# Designing a minibinder against a Neocallimastigaceae NAD(P)-binding protein

The target is an NAD(P)-binding protein from Neocallimastigaceae.

Target sequence: MNAIKAKFLTSKNFAVIGASTNPEKFGFKVLNWYINHKMTVYPIHPKEKQICNINCRANISSLLDELAQNKEFQNEKPFLSVSIVTPPKITLGVLEEIKKNLDTKKTLKGKEVVCWIQPGAENEECQSFTSNNNLDTIYGCVLKDGDGVLEAISNSKI

Starting binder: QEVQEEDLTEEEAEELRELLMRGYLEMMEAGDGNLSEEARRRAFRELRREFLEEVAERRAREQQQQ

All structures and binding outcomes here are computer predictions, and none has been measured.

## 1. R40K/F44R

R40K/F44R is a much poorer predicted binder than the starting design, our first reference. There, binder Arg40 forms a salt bridge with target Glu122 and lies against Tyr139, while binder Phe44 covers target Pro119. The mutant has no reliable pose to inspect, but lysine keeps the positive charge, so I suspect the other swap, which puts a charge on a nonpolar contact.

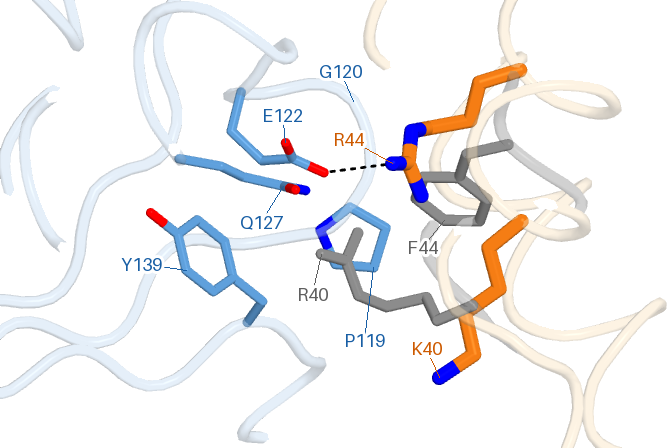
R40K and F44R near target Pro119, Glu122 and Tyr139, with old side chains gray, new ones orange and target residues blue. Only one of the repeated predictions is pictured each time, with dashes for its possible hydrogen bonds; a bond that most other predictions lack is treated as absent in the text.

## 2. E37L/R48G

With E37L/R48G, predicted binding is far poorer. Binder Glu37 only grazes target Tyr139, whereas binder Arg48 hydrogen-bonds to the target's Glu122 backbone and touches Asn123. Glycine can do neither and may also loosen the second helix.

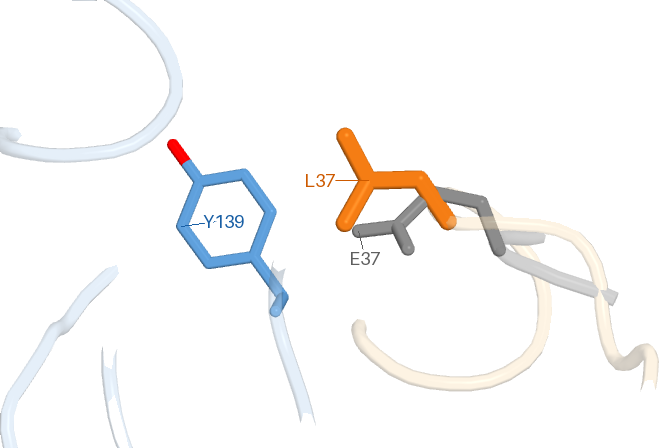
E37L beside target Tyr139, overlaid on the reference pose.

## 3. E5K/E14Q/R40M

This mutant, E5K/E14Q/R40M, is also a much poorer predicted binder. It removes the charges behind two salt bridges, binder Glu14 to target Lys25 and binder Arg40 to target Glu122, and reverses a loop charge that brushes target Pro88. The cost of each swap cannot be separated.

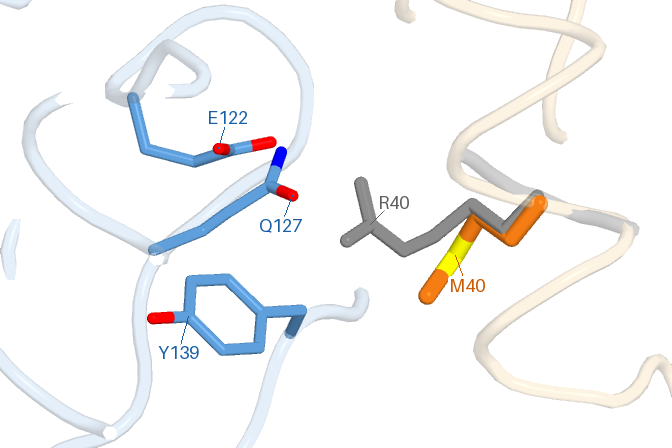
R40M near target Glu122 and Tyr139, overlaid on the reference pose.

## 4. M21V/R48Y

M21V/R48Y gives a far poorer predicted binder. Met21, on the binder's first helix, nestles among target Phe26, Pro119 and Cys141. Short, branched valine probably cannot reach all three, and tyrosine is unlikely to reproduce binder Arg48's backbone hydrogen bond.

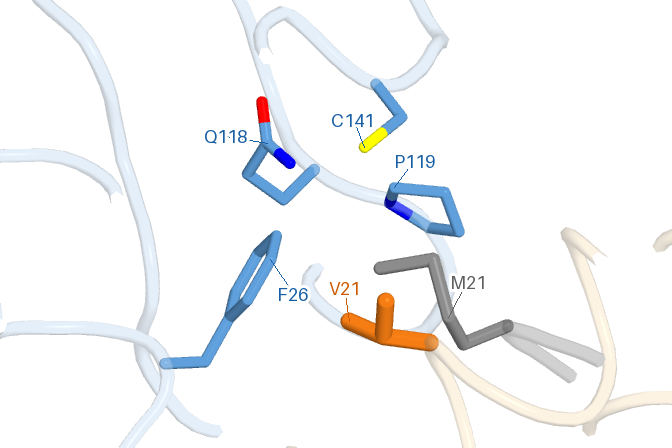
M21V among target Phe26, Pro119 and Cys141.

## 5. M21Y/F44H/R48H

Predicted binding is again much poorer with M21Y/F44H/R48H. Both Met21 and Phe44 of the binder touch target Pro119, so this patch is altered from two sides while Arg48 is also lost. Tyrosine may be too long for position 21, though the model offers no dependable pose to check.

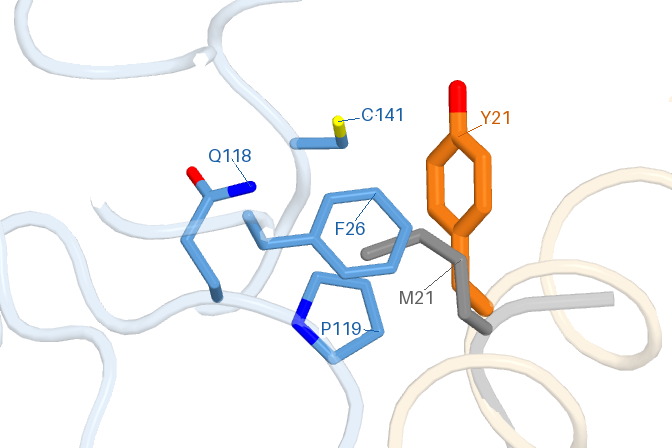
M21Y with target Phe26, Gln118, Pro119 and Cys141.

## 6. R40A/R41E/R45K

The swaps R40A/R41E/R45K make a far poorer predicted binder. These three arginines on the binder's second helix engage target Glu122, Gln127 and Glu124, respectively. Lysine keeps one positive charge, but deleting another and reversing the third plausibly suits this acidic stretch badly.

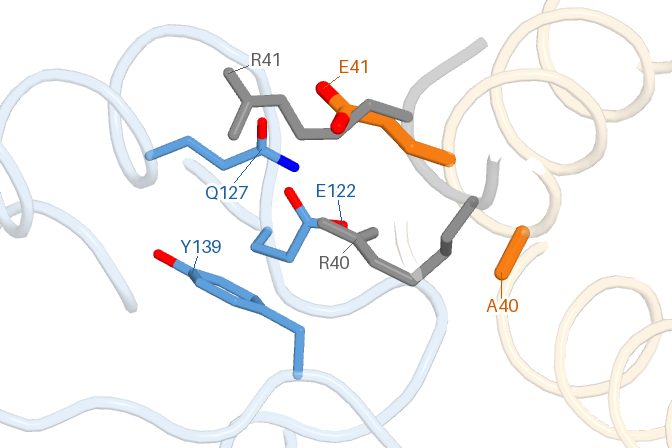
R40A and R41E facing target Glu122, Gln127 and Tyr139.

## 7. L20F/M28W

L20F/M28W comes out as a much poorer predicted binder. Binder Leu20 rests on target Gly120, and binder Met28 just reaches target Lys144 and Asp145. Both swaps add rigid bulk, which may hold the first helix away from the surface.

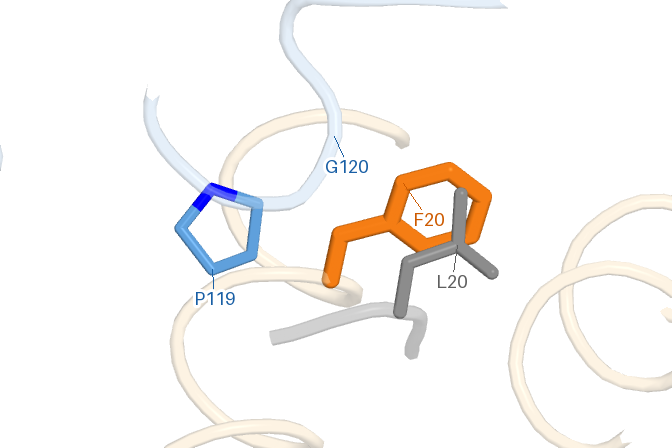
L20F beside target Pro119 and Gly120.

## 8. E5L/Y24I

For E5L/Y24I, the prediction is a far poorer binder. Binder Tyr24 spreads across target Pro119, Gly140 and Cys141 and hydrogen-bonds to Asp145. Isoleucine has neither its broad ring nor its hydroxyl, a likelier cause than the change at the binder's peripheral Glu5.

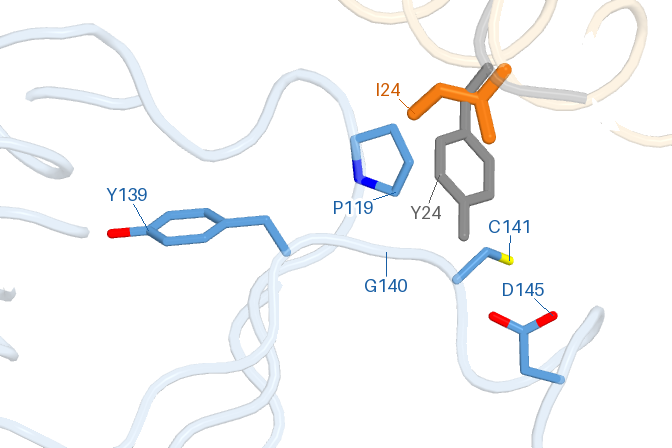
Y24I near target Pro119, Cys141 and Asp145, overlaid on the reference pose.

## 9. E14D/R17Q/R40A

E14D/R17Q/R40A is about as good a predicted binder as the reference, which stays in place. Binder Asp14 keeps the salt bridge to target Lys25. Where binder Arg17 touched target Gly120, Gln17 lies along Val85, Thr86 and Pro87, hydrogen-bonding to the backbone of the first two. Binder Ala13 gains target Pro87, and binder Glu18 gains target Lys25 and Phe26.

Those gains may offset the losses: Ala40 has no steady contact, Tyr24 lets go of target Gly140 and Asp145, and Leu25 leaves target Lys144. The Arg40 salt bridge is thus dispensable, at least in this combination.

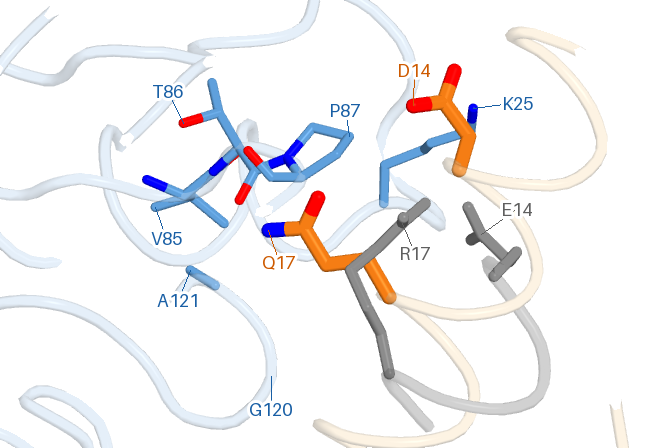
E14D and R17Q with target Lys25, Val85, Thr86 and Pro87.

## 10. Y24E/E37L

A much poorer predicted binder results from Y24E/E37L. Glutamate replaces the binder's ring over target Pro119 and Cys141 with a negative charge near Asp145, which probably costs packing and adds repulsion. E37L also appeared in mutant 2, so it cannot be excused.

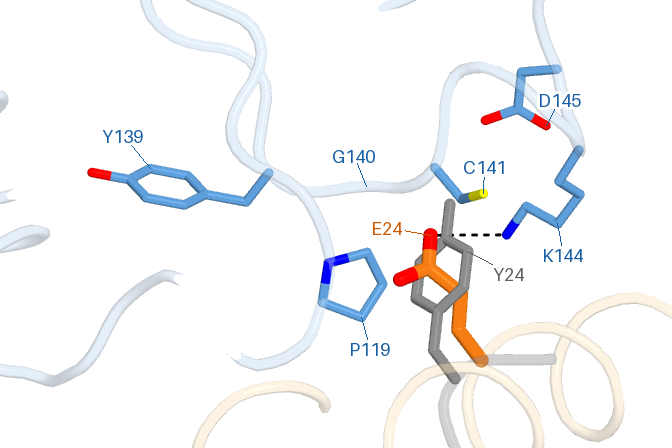
Y24E with target Pro119, Cys141 and Asp145.

## 11. R40G/R41S

R40G/R41S is far poorer as a predicted binder. Since mutant 9 manages without Arg40, suspicion falls on the lost hydrogen bond from binder Arg41 to target Gln127, or on glycine destabilizing the helix.

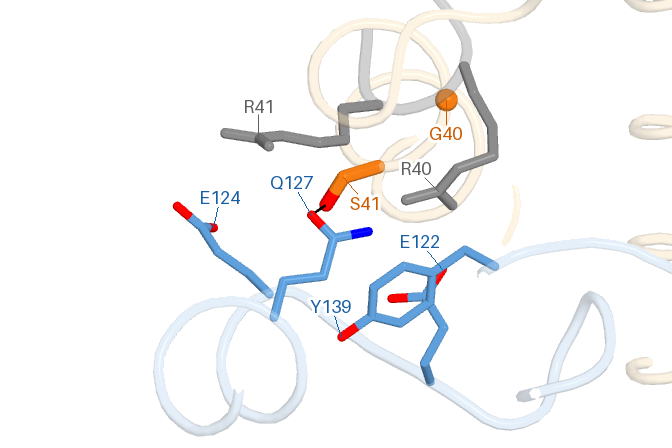
R40G and R41S opposite target Glu122, Gln127 and Tyr139.

## 12. L20S/M21P/R40Q

With L20S/M21P/R40Q, we get a much poorer predicted binder. Serine shrinks the side chain over target Gly120, and glutamine cannot form Arg40's salt bridge. Proline is my main suspect, because it removes the reach toward target Phe26 and Cys141 and tends to kink a helix.

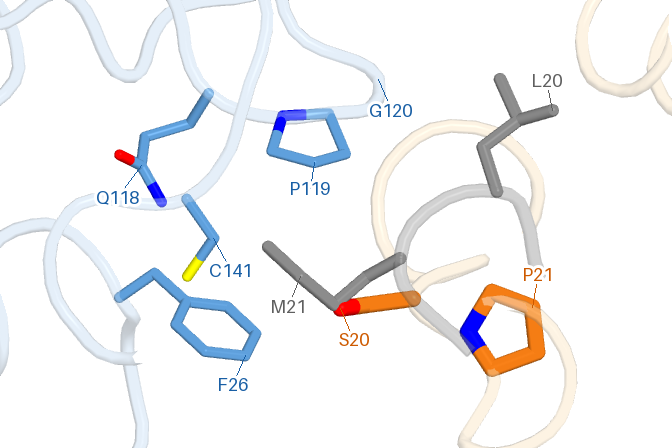
L20S and M21P near target Phe26, Pro119 and Gly120, overlaid on the reference pose.

## 13. M21W/R40I

The pair M21W/R40I yields a far poorer predicted binder. Tryptophan may be too large for the space Met21 fills between target Phe26, Pro119 and Cys141, although isoleucine also gives up the binder's bridge to target Glu122.

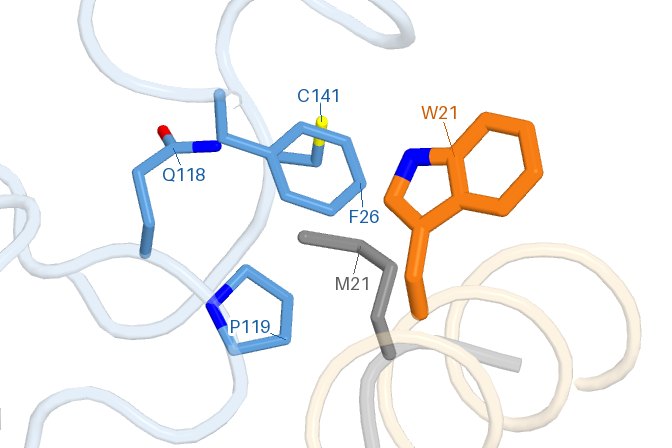
M21W amid target Phe26, Pro119 and Cys141.

## 14. E5Q/F44H

E5Q/F44H makes for a much poorer predicted binder. The first swap is mild and sits in a binder loop that hardly meets the target. That points, without proof, to position 44, where histidine's smaller, polar ring may cover target Pro119 less well than phenylalanine.

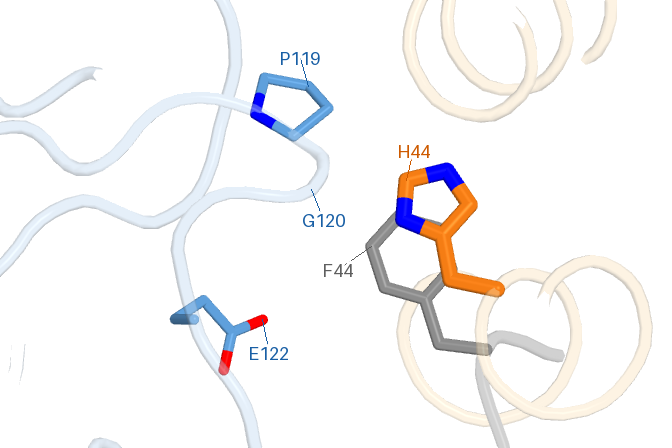
F44H next to target Pro119, Gly120 and Glu122.

## 15. E18Q/M21H

E18Q/M21H is a much better predicted binder and becomes the reference. Binder His21 keeps methionine's contacts with target Phe26, Pro119 and Cys141 and adds a hydrogen bond to Gln118. Its compact ring seems to supply a polar partner without the bulk of tyrosine or tryptophan. Binder Gln18 leans on target Phe26, where Glu18 had no steady contact. The two swaps share the credit.

Elsewhere, binder Leu20 moves from target Gly120 to Pro119, and binder Glu10 gains a salt bridge with target Lys25. Binder Arg17 now sits near that lysine too, a potential repulsion.

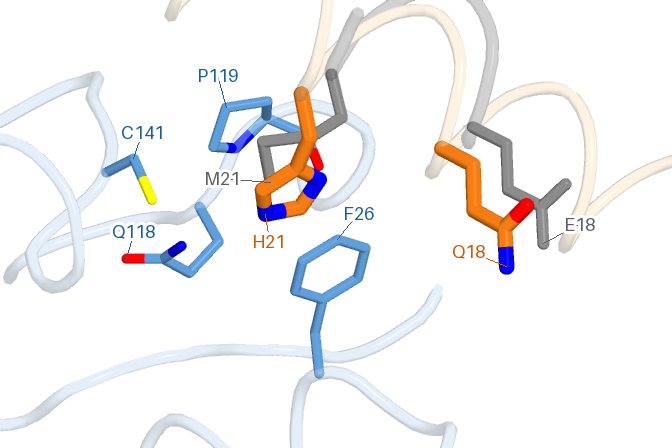
E18Q and M21H with target Phe26, Gln118, Pro119 and Cys141.

## 16. Q1N/R17F/L19R

Against the new reference, Q1N/R17F/L19R is a poorer predicted binder. Binder Phe17 removes the like charge near target Lys25 and spreads over Val85, Thr86, Pro87, Gly120 and Ala121. Binder positions 1 and 19 make no steady contact before or after.

The pose shifts, however. Binder Gln18 gains target Lys25, and binder Leu25 gains target Phe26 and Lys29, but the Glu10 salt bridge, Leu20's contact with target Pro119 and His21's hydrogen bond to target Gln118 all disappear. Those losses may outweigh the added packing.

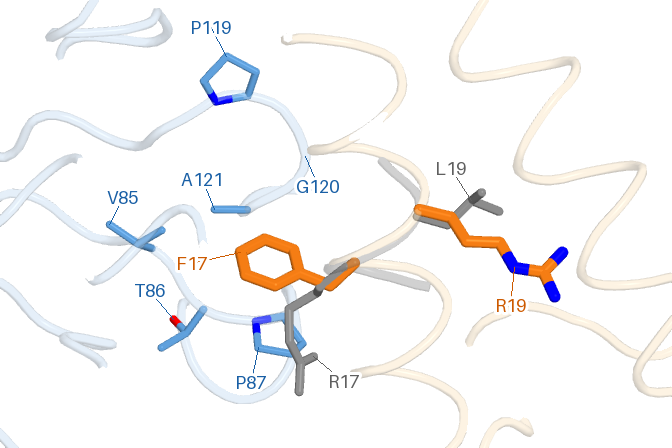
R17F and L19R with target Val85, Pro87 and Gly120, the old binder overlaid on the new pose.

## 17. A13N/R17F/E57R

A13N/R17F/E57R proves a better predicted binder and replaces the reference. Binder Phe17 covers the same five target residues as in mutant 16, and Asn13 reaches target Pro87, which Ala13 did not steadily touch. Binder position 57 stays out of contact.

Again the pose shifts and the Glu10 salt bridge goes. Binder Leu20 returns from target Pro119 to Gly120, and binder Gln18 gains target Lys25 and a hydrogen bond to the Phe26 backbone. His21 loses target Cys141 but keeps its bond to Gln118. These two hydrogen bonds may explain the contrast with mutant 16; R17F evidently does not decide the outcome alone.

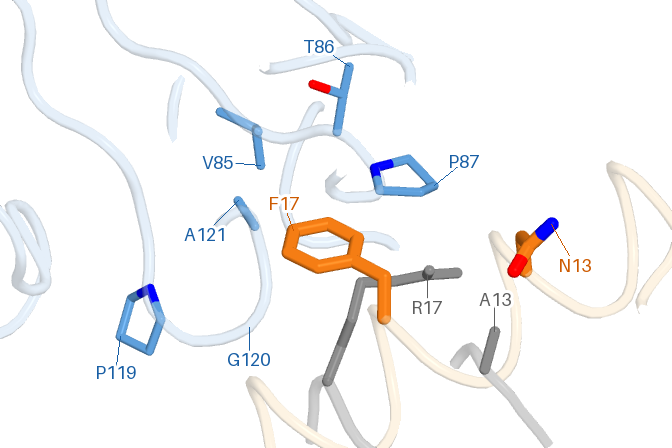
A13N and R17F against target Val85, Thr86, Pro87 and Gly120.

## What the predictions favor

The best design is mutant 17, carrying A13N/R17F/E18Q/M21H/E57R, a far better predicted binder than the start.

Final sequence: QEVQEEDLTEEENEELFQLLHRGYLEMMEAGDGNLSEEARRRAFRELRREFLEEVARRRAREQQQQ

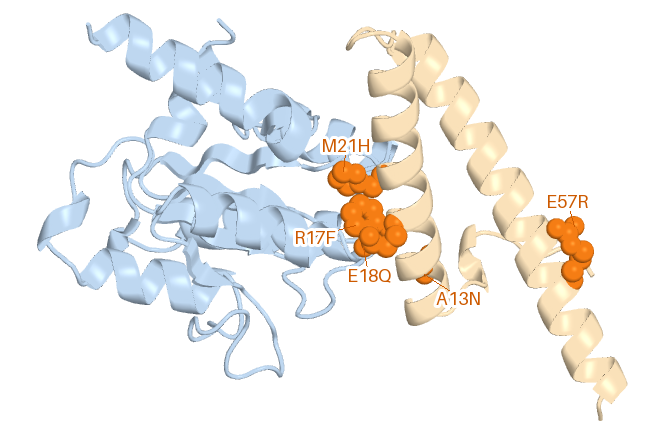
The final complex, with the target pale blue, the binder pale orange and side chains changed from the start as orange spheres.

The predictions favor an interface carried mainly by the binder's first helix. Position 21 suits a compact ring that fits between target Phe26 and Pro119 and hydrogen-bonds to Gln118, paired with glutamine at 18 beside target Lys25 and Phe26. Phenylalanine at 17, accompanied by asparagine at 13, covers the target loops around Pro87 and Gly120. Binder Leu20, Tyr24 and Phe44 supply largely nonpolar cover for target Pro119 and Gly120, while binder Arg22 and Leu25 meet target Phe26, and Met28 meets target Lys144.

The models argue against valine, proline or large aromatics at 21, resizing Leu20, removing the ring at 24 and putting polar side chains at 44. Replacing Arg41 or Arg48 also accompanied poorer predictions, although the final interface has no steady salt bridge. Every mutant combines swaps, so these preferences remain inferences. On balance, this target appears to want close packing over its proline and glycine loops, supported by a few well-placed hydrogen bonds.